Designing a minibinder against a putative Cyclonatronum antitoxin

The binder covered a largely helical surface of its target, a putative toxin-antitoxin system antitoxin component of the TIGR02293 family from Cyclonatronum. Nonpolar side chains lay among polar and charged ones there, and the 90-residue minibinder met them mainly with its first helix and the preceding loop. All structures and outcomes below were computational predictions, untested by experiment.

Target sequence: MVHQIRPLMSDPKHINILEDTAVPYLSDKTSRKFLSMARNGLTISELNQLMESAPLTLSDWAHILCISERSLQRYQKSGHRFPVPESEKLLRIGQLFNKGRTVFGSDEKFFGWLKDRSAALGGESPLSLLDSIFGLDMVLDELMRIEHGVFA

Starting binder sequence: MLTISYIVRSRGKEYELYVEATRVEEGGEVIYDARVFLFDLSDDGGRVFESSLDLKADFSNDDMFEVFLQIRAYDILKELKRRAEAARRQ

This is the structural model for those sequences.
């Protein structure tokens, strides 16, 4: 029996552009979009949207952003627009969270994995590695390995 | 007006998150005023409205809005399912 799954009729704005890809070289269009967004800079309101999507503490976000919790609290009260490096990381964190949810099928499983120490990541938790772009790449690679092992 | 549609699969069932949004400038800020509709997608090709919610937030531009909407998609789906269940219990 064929299950019919297809998107509804849409104009050019009906796209699911956050695919299951975390590889930065998938298309020039996608890379240019993220570059433009990072150069524009994420606002504290946009960070708050990302924070509301995840069961992480303010301390966890301060770790990811490589700032003190006090500084993050001050930004939340007074406003802030993040410079390019932080904006890039936050966008990639959002993509990571989308990918992780898809791979694990639930928030509980993904964020549980994110917080637990992993032998595959040298005994560190994925969350602890997110203070570095290199660490973020390691976590994304591990998610891709988990996903492809599931399909084998 | 922006219209965006996401197909989300959860526990073997397909849903559509259909988004209607307008971009409004208020006091020098850019505000997105949006409504998100949840539809169950049936095996016979139909769709059934379940619930909706309103959201309003500032985003730098349409690309930011679309990306952050995708980031929030599972959280939005969970809330829309909660609203649908609550409505059925009345």
């Amino acid at each position: 029996m064929v299950h019919q799954i297809r998107p509804l009729m849409s104009d050019p704005k009906h796209i699911n552009i956050l695919e299951d890809t975390a590889v930065p070289y998938l298309s020039d269009k996608t890379s240019r979009k993220f570059l433009s967004m990072a150069r524009n800079g994420l606002t504290i309101s946009e960070l708050n949207q990302l924070m509301e999507s995840a069961p992480l503490t303010l301390s966890d976000w301060a770790h990811i952003l490589c700032i003190s919790e006090r500084s993050l609290q001050r930004y939340q009260k007074s406003g802030h627009r993040f410079p390019v490096p932080e904006s890039e990381k936050l966008l990639r964190i959002g993509q990571l969270f989308n990918k992780g949810r898809t791979v694990f099928g639930s928030d509980e499983k993904f964020f549980g994995w994110l917080k637990d120490r992993s032998a595959a990541l040298g005994g560190e938790s994925p969350l602890s590695l997110l203070d570095s772009i290199f660490g973020l790449d390691m976590v994304l690679d591990e998610l891709m390995r988990i996903e492809h092992g599931v399909f084998a | 007006m922006l219209t965006i549609s996401y197909i989300v699969r959860s526990r073997g069932k397909e849903y559509e998150l259909y988004v209607e949004a307008t971009r409004v400038e208020e006091g020098g800020e850019v505000i997105y005023d949006a409504r998100v509709f949840l539809f169950d997608l049936s095996d016979d090709g139909g769709r059934v409205f379940e619930s909706s919610l309103d959201l309003k937030a500032d985003f730098s531009n349409d690309d930011m809005f679309e990306v952050f909407l995708q980031i929030r998609a599972y959280d939005i789906l969970k809330e829309l399912k909660r609203r649908a269940e609550a409505a059925r219990r009345q």

Each round mutated the binder and compared the result with the reference, the best design up to that point.

Round 1 tried I71Q on the helix, where the isoleucine had rested against target G94. The mutant was predicted to bind far more weakly and was dropped. It could not be placed on the target with confidence, so its contacts were unknown. Glycine leaves room for a neighbor to approach closely, and a branched hydrocarbon may have suited that space better than a long, flexible amide.

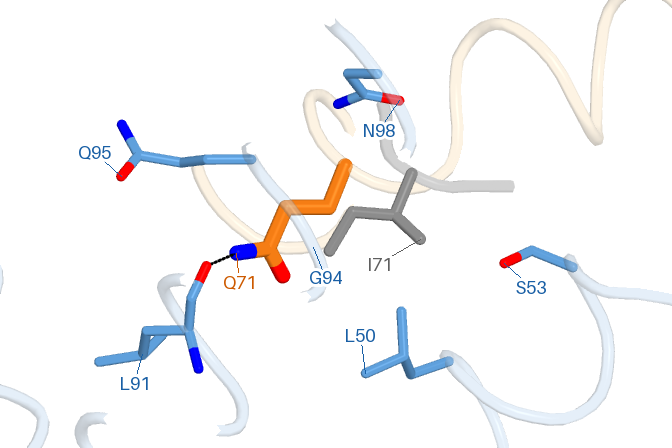
I71Q near target L50, G94 and N98, with the old side chain in gray, the new one in orange and target residues in blue. The close-ups each come from a single predicted structure, whose polar contacts are dashed; the text goes by what most predictions agree on, which may be fewer bonds.

Round 2 combined two helix mutations, V67F+F68L. The valine had touched target F34 and M37, and the phenylalanine target L42, E46, Q49 and L50. This design was expected to be a much stronger binder and became the reference. In a shifted pose, F67 lay against target F34, L91, G94 and Q95, while L68 kept E46 and Q49. Binder M64 also reached target L91. Moving the ring along by one position probably filled this nonpolar patch better, although the two mutations could not be credited separately.

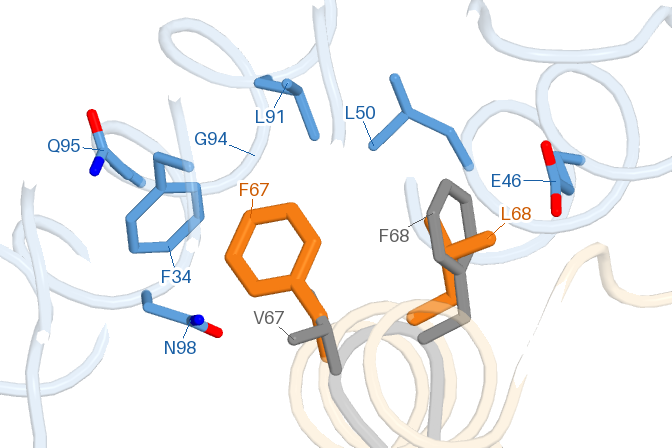
V67F+F68L among target F34, E46, L50, L91, G94 and Q95.

In round 3, V8I enlarged a first-strand residue that had contacted target I17. The mutation was predicted to be harmless but no improvement, and the reference stood. I8 found no lasting partner, and binder T3 and E66 lost their bonds to target K13. These peripheral contacts apparently counted for little.

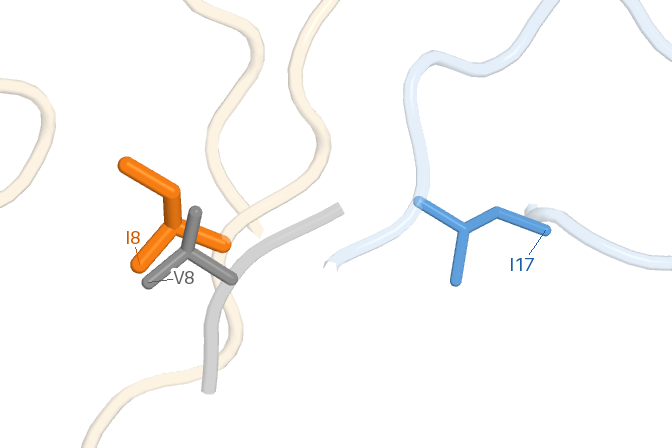
V8I beside target I17.

Round 4 tested S60L in the loop before the helix. The serine had hydrogen-bonded to target N40 and E46 through its side chain, and to E46 through its backbone. Predicted binding was much weaker, and the leucine was not kept. It preserved the backbone bond and leaned on N40, but had no hydroxyl for the other bonds, which likely made it a poor match for this polar site.

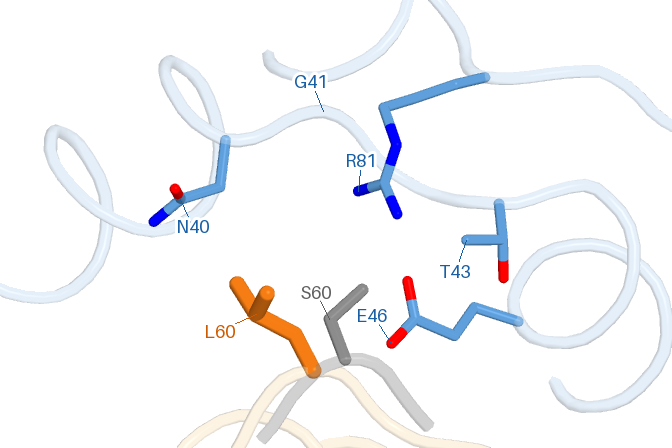
S60L with target N40, T43 and E46.

Round 5 paired S5T+L68F. In the first strand, S5 had formed backbone hydrogen bonds with target K13 and I15 and touched H14, while L68 had met target E46 and Q49. The pair was predicted to be harmful and was set aside. The pose moved, T5 bonded to the backbone of target N16 instead, and the restored F68 added target L50. Either the altered strand pairing or crowding from a second ring beside binder F67 could have been responsible.

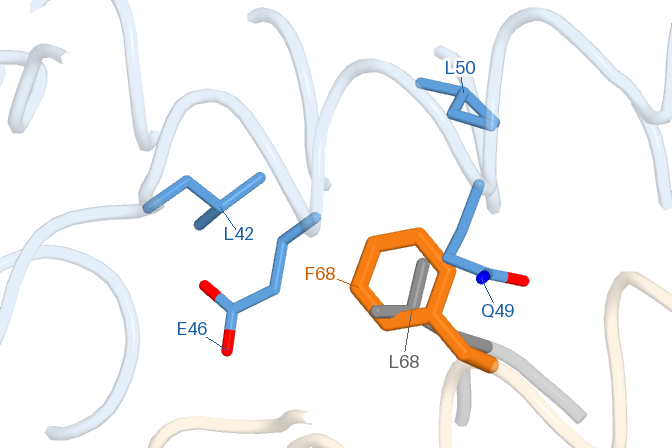
L68F near target L42, E46, Q49 and L50.

T3S+S60A followed in round 6. T3, in the first strand, had touched target P12 and bonded to the backbone of K13, and S60 had hydrogen-bonded to target N40 and E46. The variant was expected to be a weaker binder, so the reference stayed. S3 retained only P12, and A60 only its backbone bond to E46. Together with S60L, this suggested that the hydroxyl at position 60 mattered, though T3S may have contributed.

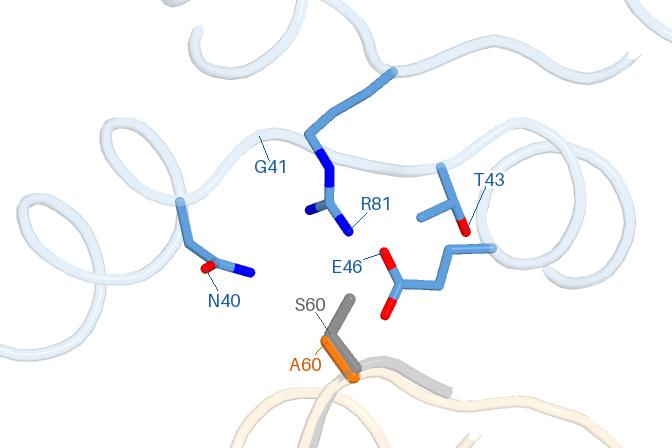
S60A with target N40, T43 and E46.

Round 7 lengthened a loop residue with N61Q, where the asparagine had only grazed target N40. The mutant was predicted to bind more weakly and was discarded. Q61 reached target M37, and binder R72 formed a salt bridge with target E52. The contacts offered no clear explanation for the decline.

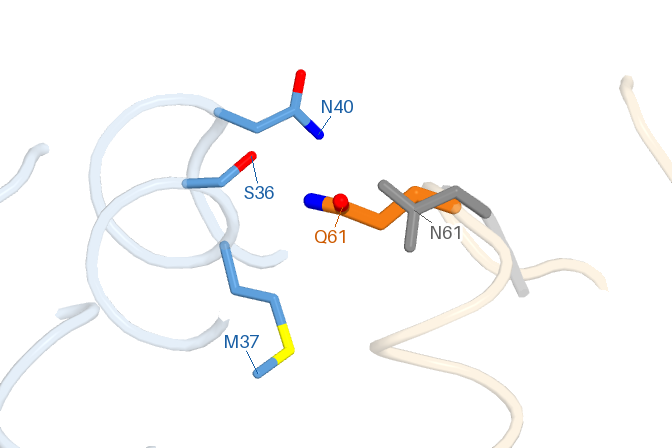
N61Q near target S36, M37 and N40.

Round 8 introduced D58H at the end of the fourth strand, where the aspartate's backbone had hydrogen-bonded to target S45. This mutation was predicted to be helpful and was carried forward. H58 hydrogen-bonded to target T43 and settled against T43, S45 and E46. The ring probably offered a broader polar surface, and it also removed a negative charge from the neighborhood of the acidic E46.

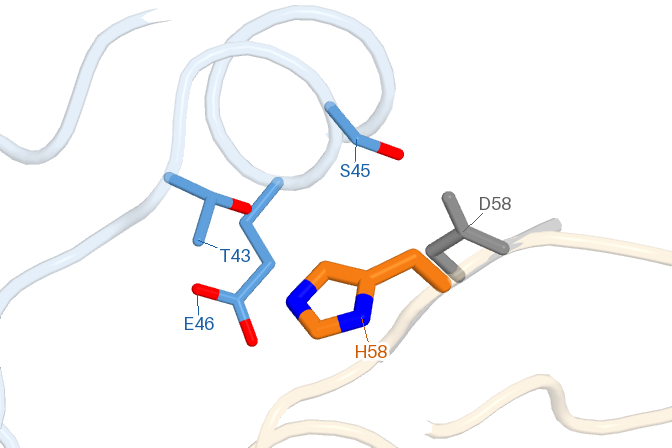
D58H beside target T43, S45 and E46.

Round 9 made F59L+D75P. F59, in the loop, had rested on target Q49, while D75, in the helix, had brushed target E52 and S53. The design was expected to be a far weaker binder and was rejected. L59 touched target E46 instead, P75 held no steady contact, and the shifted pose cost binder S5 its backbone bonds to the target. Proline lacks the amide hydrogen that a helix needs and was a plausible cause, but the lost ring could also have mattered.

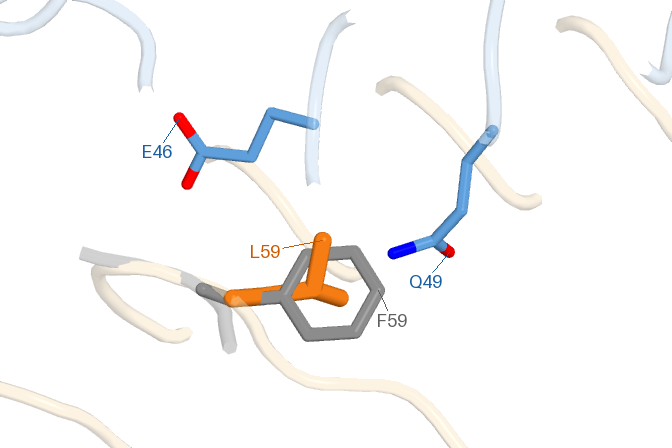
F59L with target E46 and Q49.

In round 10 the mutations were I7R+Y74W. I7, in the first strand, had paired with the backbone of target I15 and I17 and touched N16, and Y74, in the helix, had lain against target I17 and R101. The result was predicted to bind more tightly and became the reference. The pose changed, leaving R7 only skimming target L18 and E19 and undoing the strand's backbone pairing with target K13, I15 and I17. W74 stayed on R101. A broad indole can stack well against arginine, which may explain the gain, though neither mutation was tested alone.

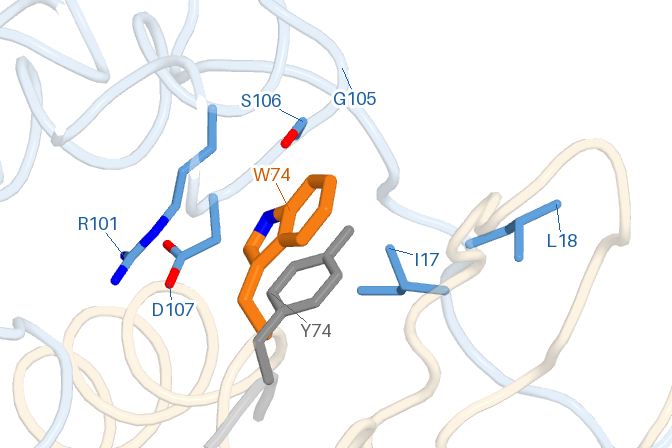
Y74W near target I17, R101, G105, S106 and D107.

Round 11 tried W74E, replacing the ring that lay on target R101. The mutation was predicted to be harmful, and tryptophan was retained. As the pose shifted, E74 ended up close to target D107, and binder K78 lost its salt bridge to that aspartate. An acid might seem a natural partner for arginine, but repulsion from D107 and the loss of ring packing probably outweighed any attraction.

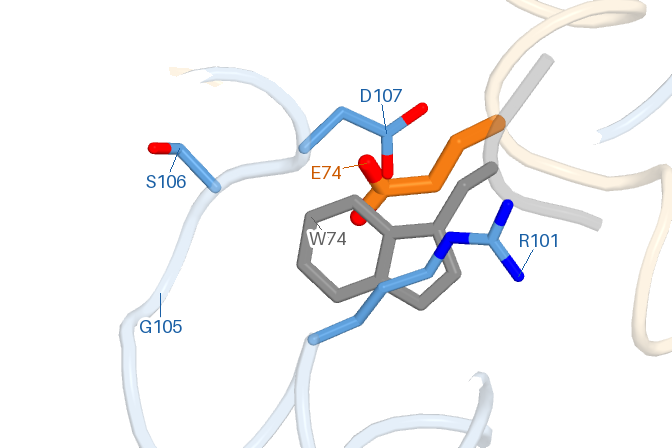
W74E with target R101, G105, S106 and D107.

Round 12 tested S10N+I71Q. S10, in the first strand, had had no regular partner, whereas I71 by now sat against target L50, G94 and F97, with its backbone bonded to R101. Much weaker binding was predicted, leaving the reference unchanged. N10 only grazed target G105. Q71 made hydrogen bonds to target N98, R101 and the backbone of G94, but it lost F97, and the pose moved binder H58 off target T43 and S45. The new bonds apparently did not make up for the disturbed fit.

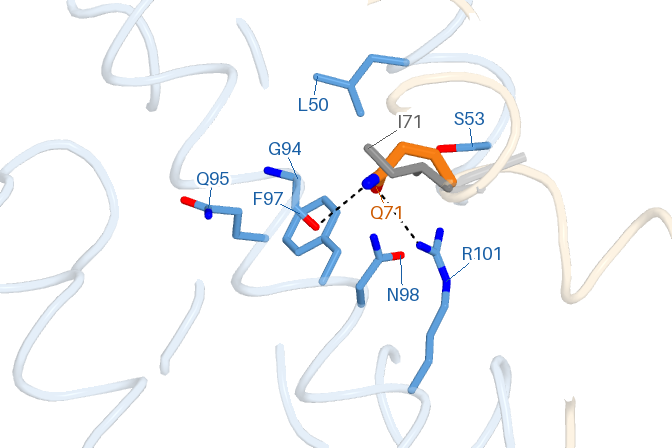
I71Q among target L50, G94, F97, N98 and R101.

Round 13 brought in S5D+I71N. S5 had only lightly touched target I15, I17, L18 and E19, and I71 had its contacts with target L50, G94, F97 and R101. Predicted binding was about the same, and the pair was not adopted. In an altered pose, D5 remained marginal, while N71 kept L50 and G94, lost F97 and added a side-chain hydrogen bond to R101. Unless S5D masked a cost, position 71 could therefore accept a polar residue, and glutamine's extra length may have been its main drawback.

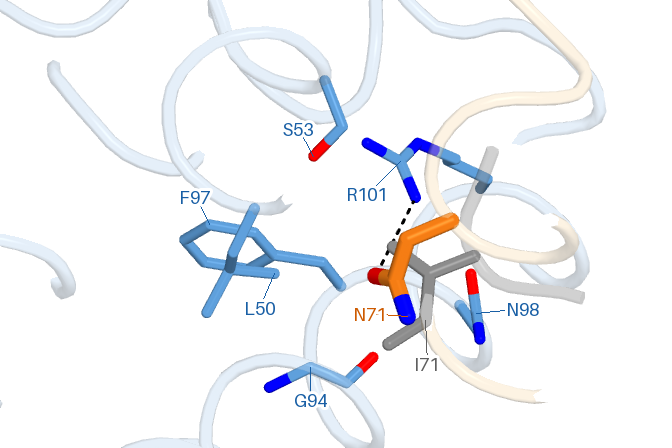
I71N among target L50, G94, F97 and R101.

Round 14 combined F49M+L55H+F67W. In the binder's fourth strand, F49 had made no steady contact and L55 had just brushed target Q49, while F67 had occupied the patch of target F34, L91, G94 and Q95. This variant was expected to be a weaker binder and was dropped. M49 and H55 added no contacts. W67 reached target M37 and L90 and hydrogen-bonded to Q95, but the pose shifted, and binder M64 lost target L91 while binder S60 lost target N40. The larger ring may have displaced its neighbors, or the strand mutations may have unsettled the fold.

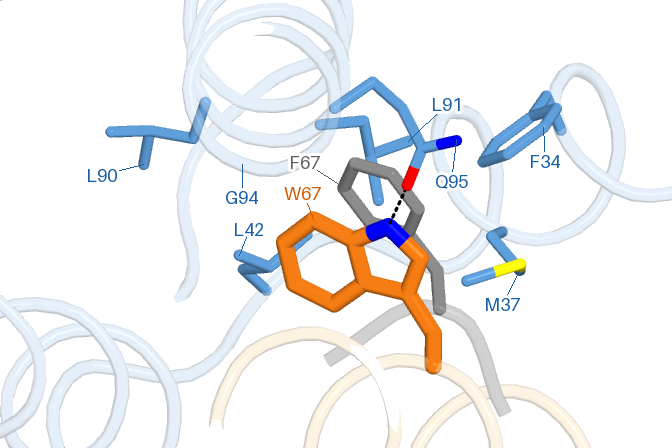
F67W surrounded by target F34, M37, L90, L91, G94 and Q95.

Round 15 tried G45N+F49Y+I71Q. Neither G45 nor F49, both in the binder's fourth strand, had held a target contact, and I71 had packed against target L50, G94 and F97. The combination was predicted to be very harmful and was not kept. N45 found no partner, and Y49 touched target Q4 and I5. Q71 again formed hydrogen bonds but lost F97, and binder H58 again left target T43 and S45. The resemblance to round 12, along with round 1, pointed to the glutamine as the likely cause.

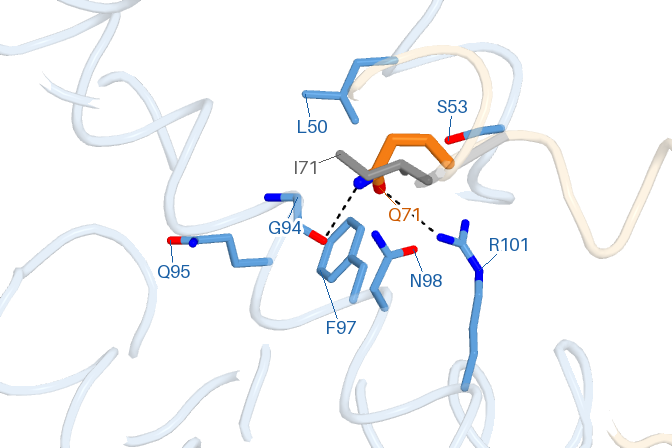
I71Q with target L50, G94, F97, N98 and R101.

Round 16 made T3V+V8I+Q70S. In the first strand, T3 had grazed target N16 and V8 had no lasting contact, while Q70, in the helix, had leaned on target N98. The design was predicted to bind more tightly and became the reference. Neither V3 nor I8 held the target, but in the adjusted pose S70 hydrogen-bonded to N98 and binder R72 gained a salt bridge with target E52. The short hydroxyl was a plausible source of the improvement, though it was never isolated.

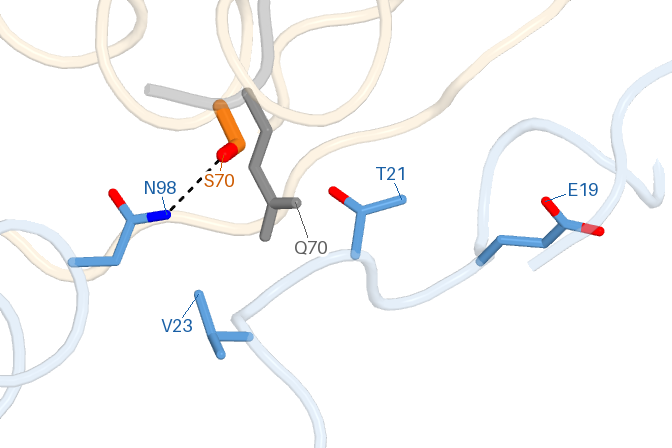
Q70S near target E19, T21, V23 and N98.

That design was the best overall, carrying T3V+I7R+V8I+D58H+V67F+F68L+Q70S+Y74W. It had a confidently modelled interface and was expected to be a far stronger binder than the starting design.

Final binder sequence: MLVISYRIRSRGKEYELYVEATRVEEGGEVIYDARVFLFDLSDDGGRVFESSLDLKAHFSNDDMFEFLLSIRAWDILKELKRRAEAARRQ

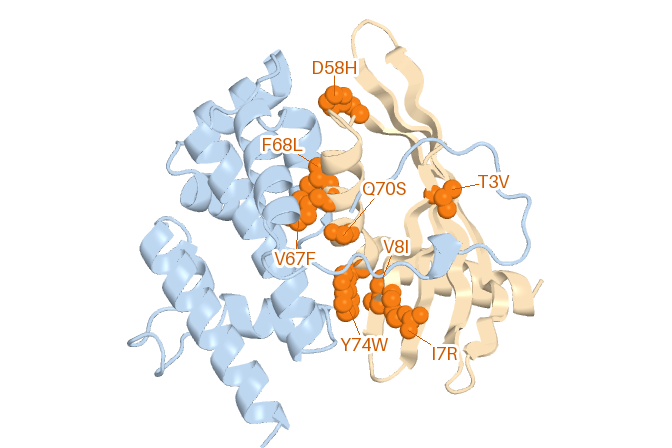
The final complex, with the target in pale blue, the binder in pale orange and side chains that differ from the start as orange spheres.

The predictions favored a nonpolar center on the binder's helix: M64 against target M37, L42 and L91, phenylalanine at 67 on target F34, L91 and G94 with leucine beside it at 68, and a compact residue at 71, isoleucine or possibly asparagine, on target L50 and G94. At one end they favored histidine at 58 by target T43 and S45, and serine at 60 bonded to target E46. At the other they favored tryptophan at 74 on target R101, with serine at 70 bonded to target N98. Binder R72 and K78 supplied positive charge for target E52 and for D107 and E108, respectively, though neither was varied. Backbone pairing between the first strand and the target's N-terminal region appeared dispensable.

The clearest things to avoid were glutamine at 71, leucine at 60, an acid at 74 and glutamine at 61. Alanine at 60, tryptophan at 67, a second ring at 68, leucine at 59 and proline at 75 were also disfavored, but only in combinations. Extra contacts at a mutated position often came with weaker predicted binding, so the fit of the surrounding interface seemed to matter more.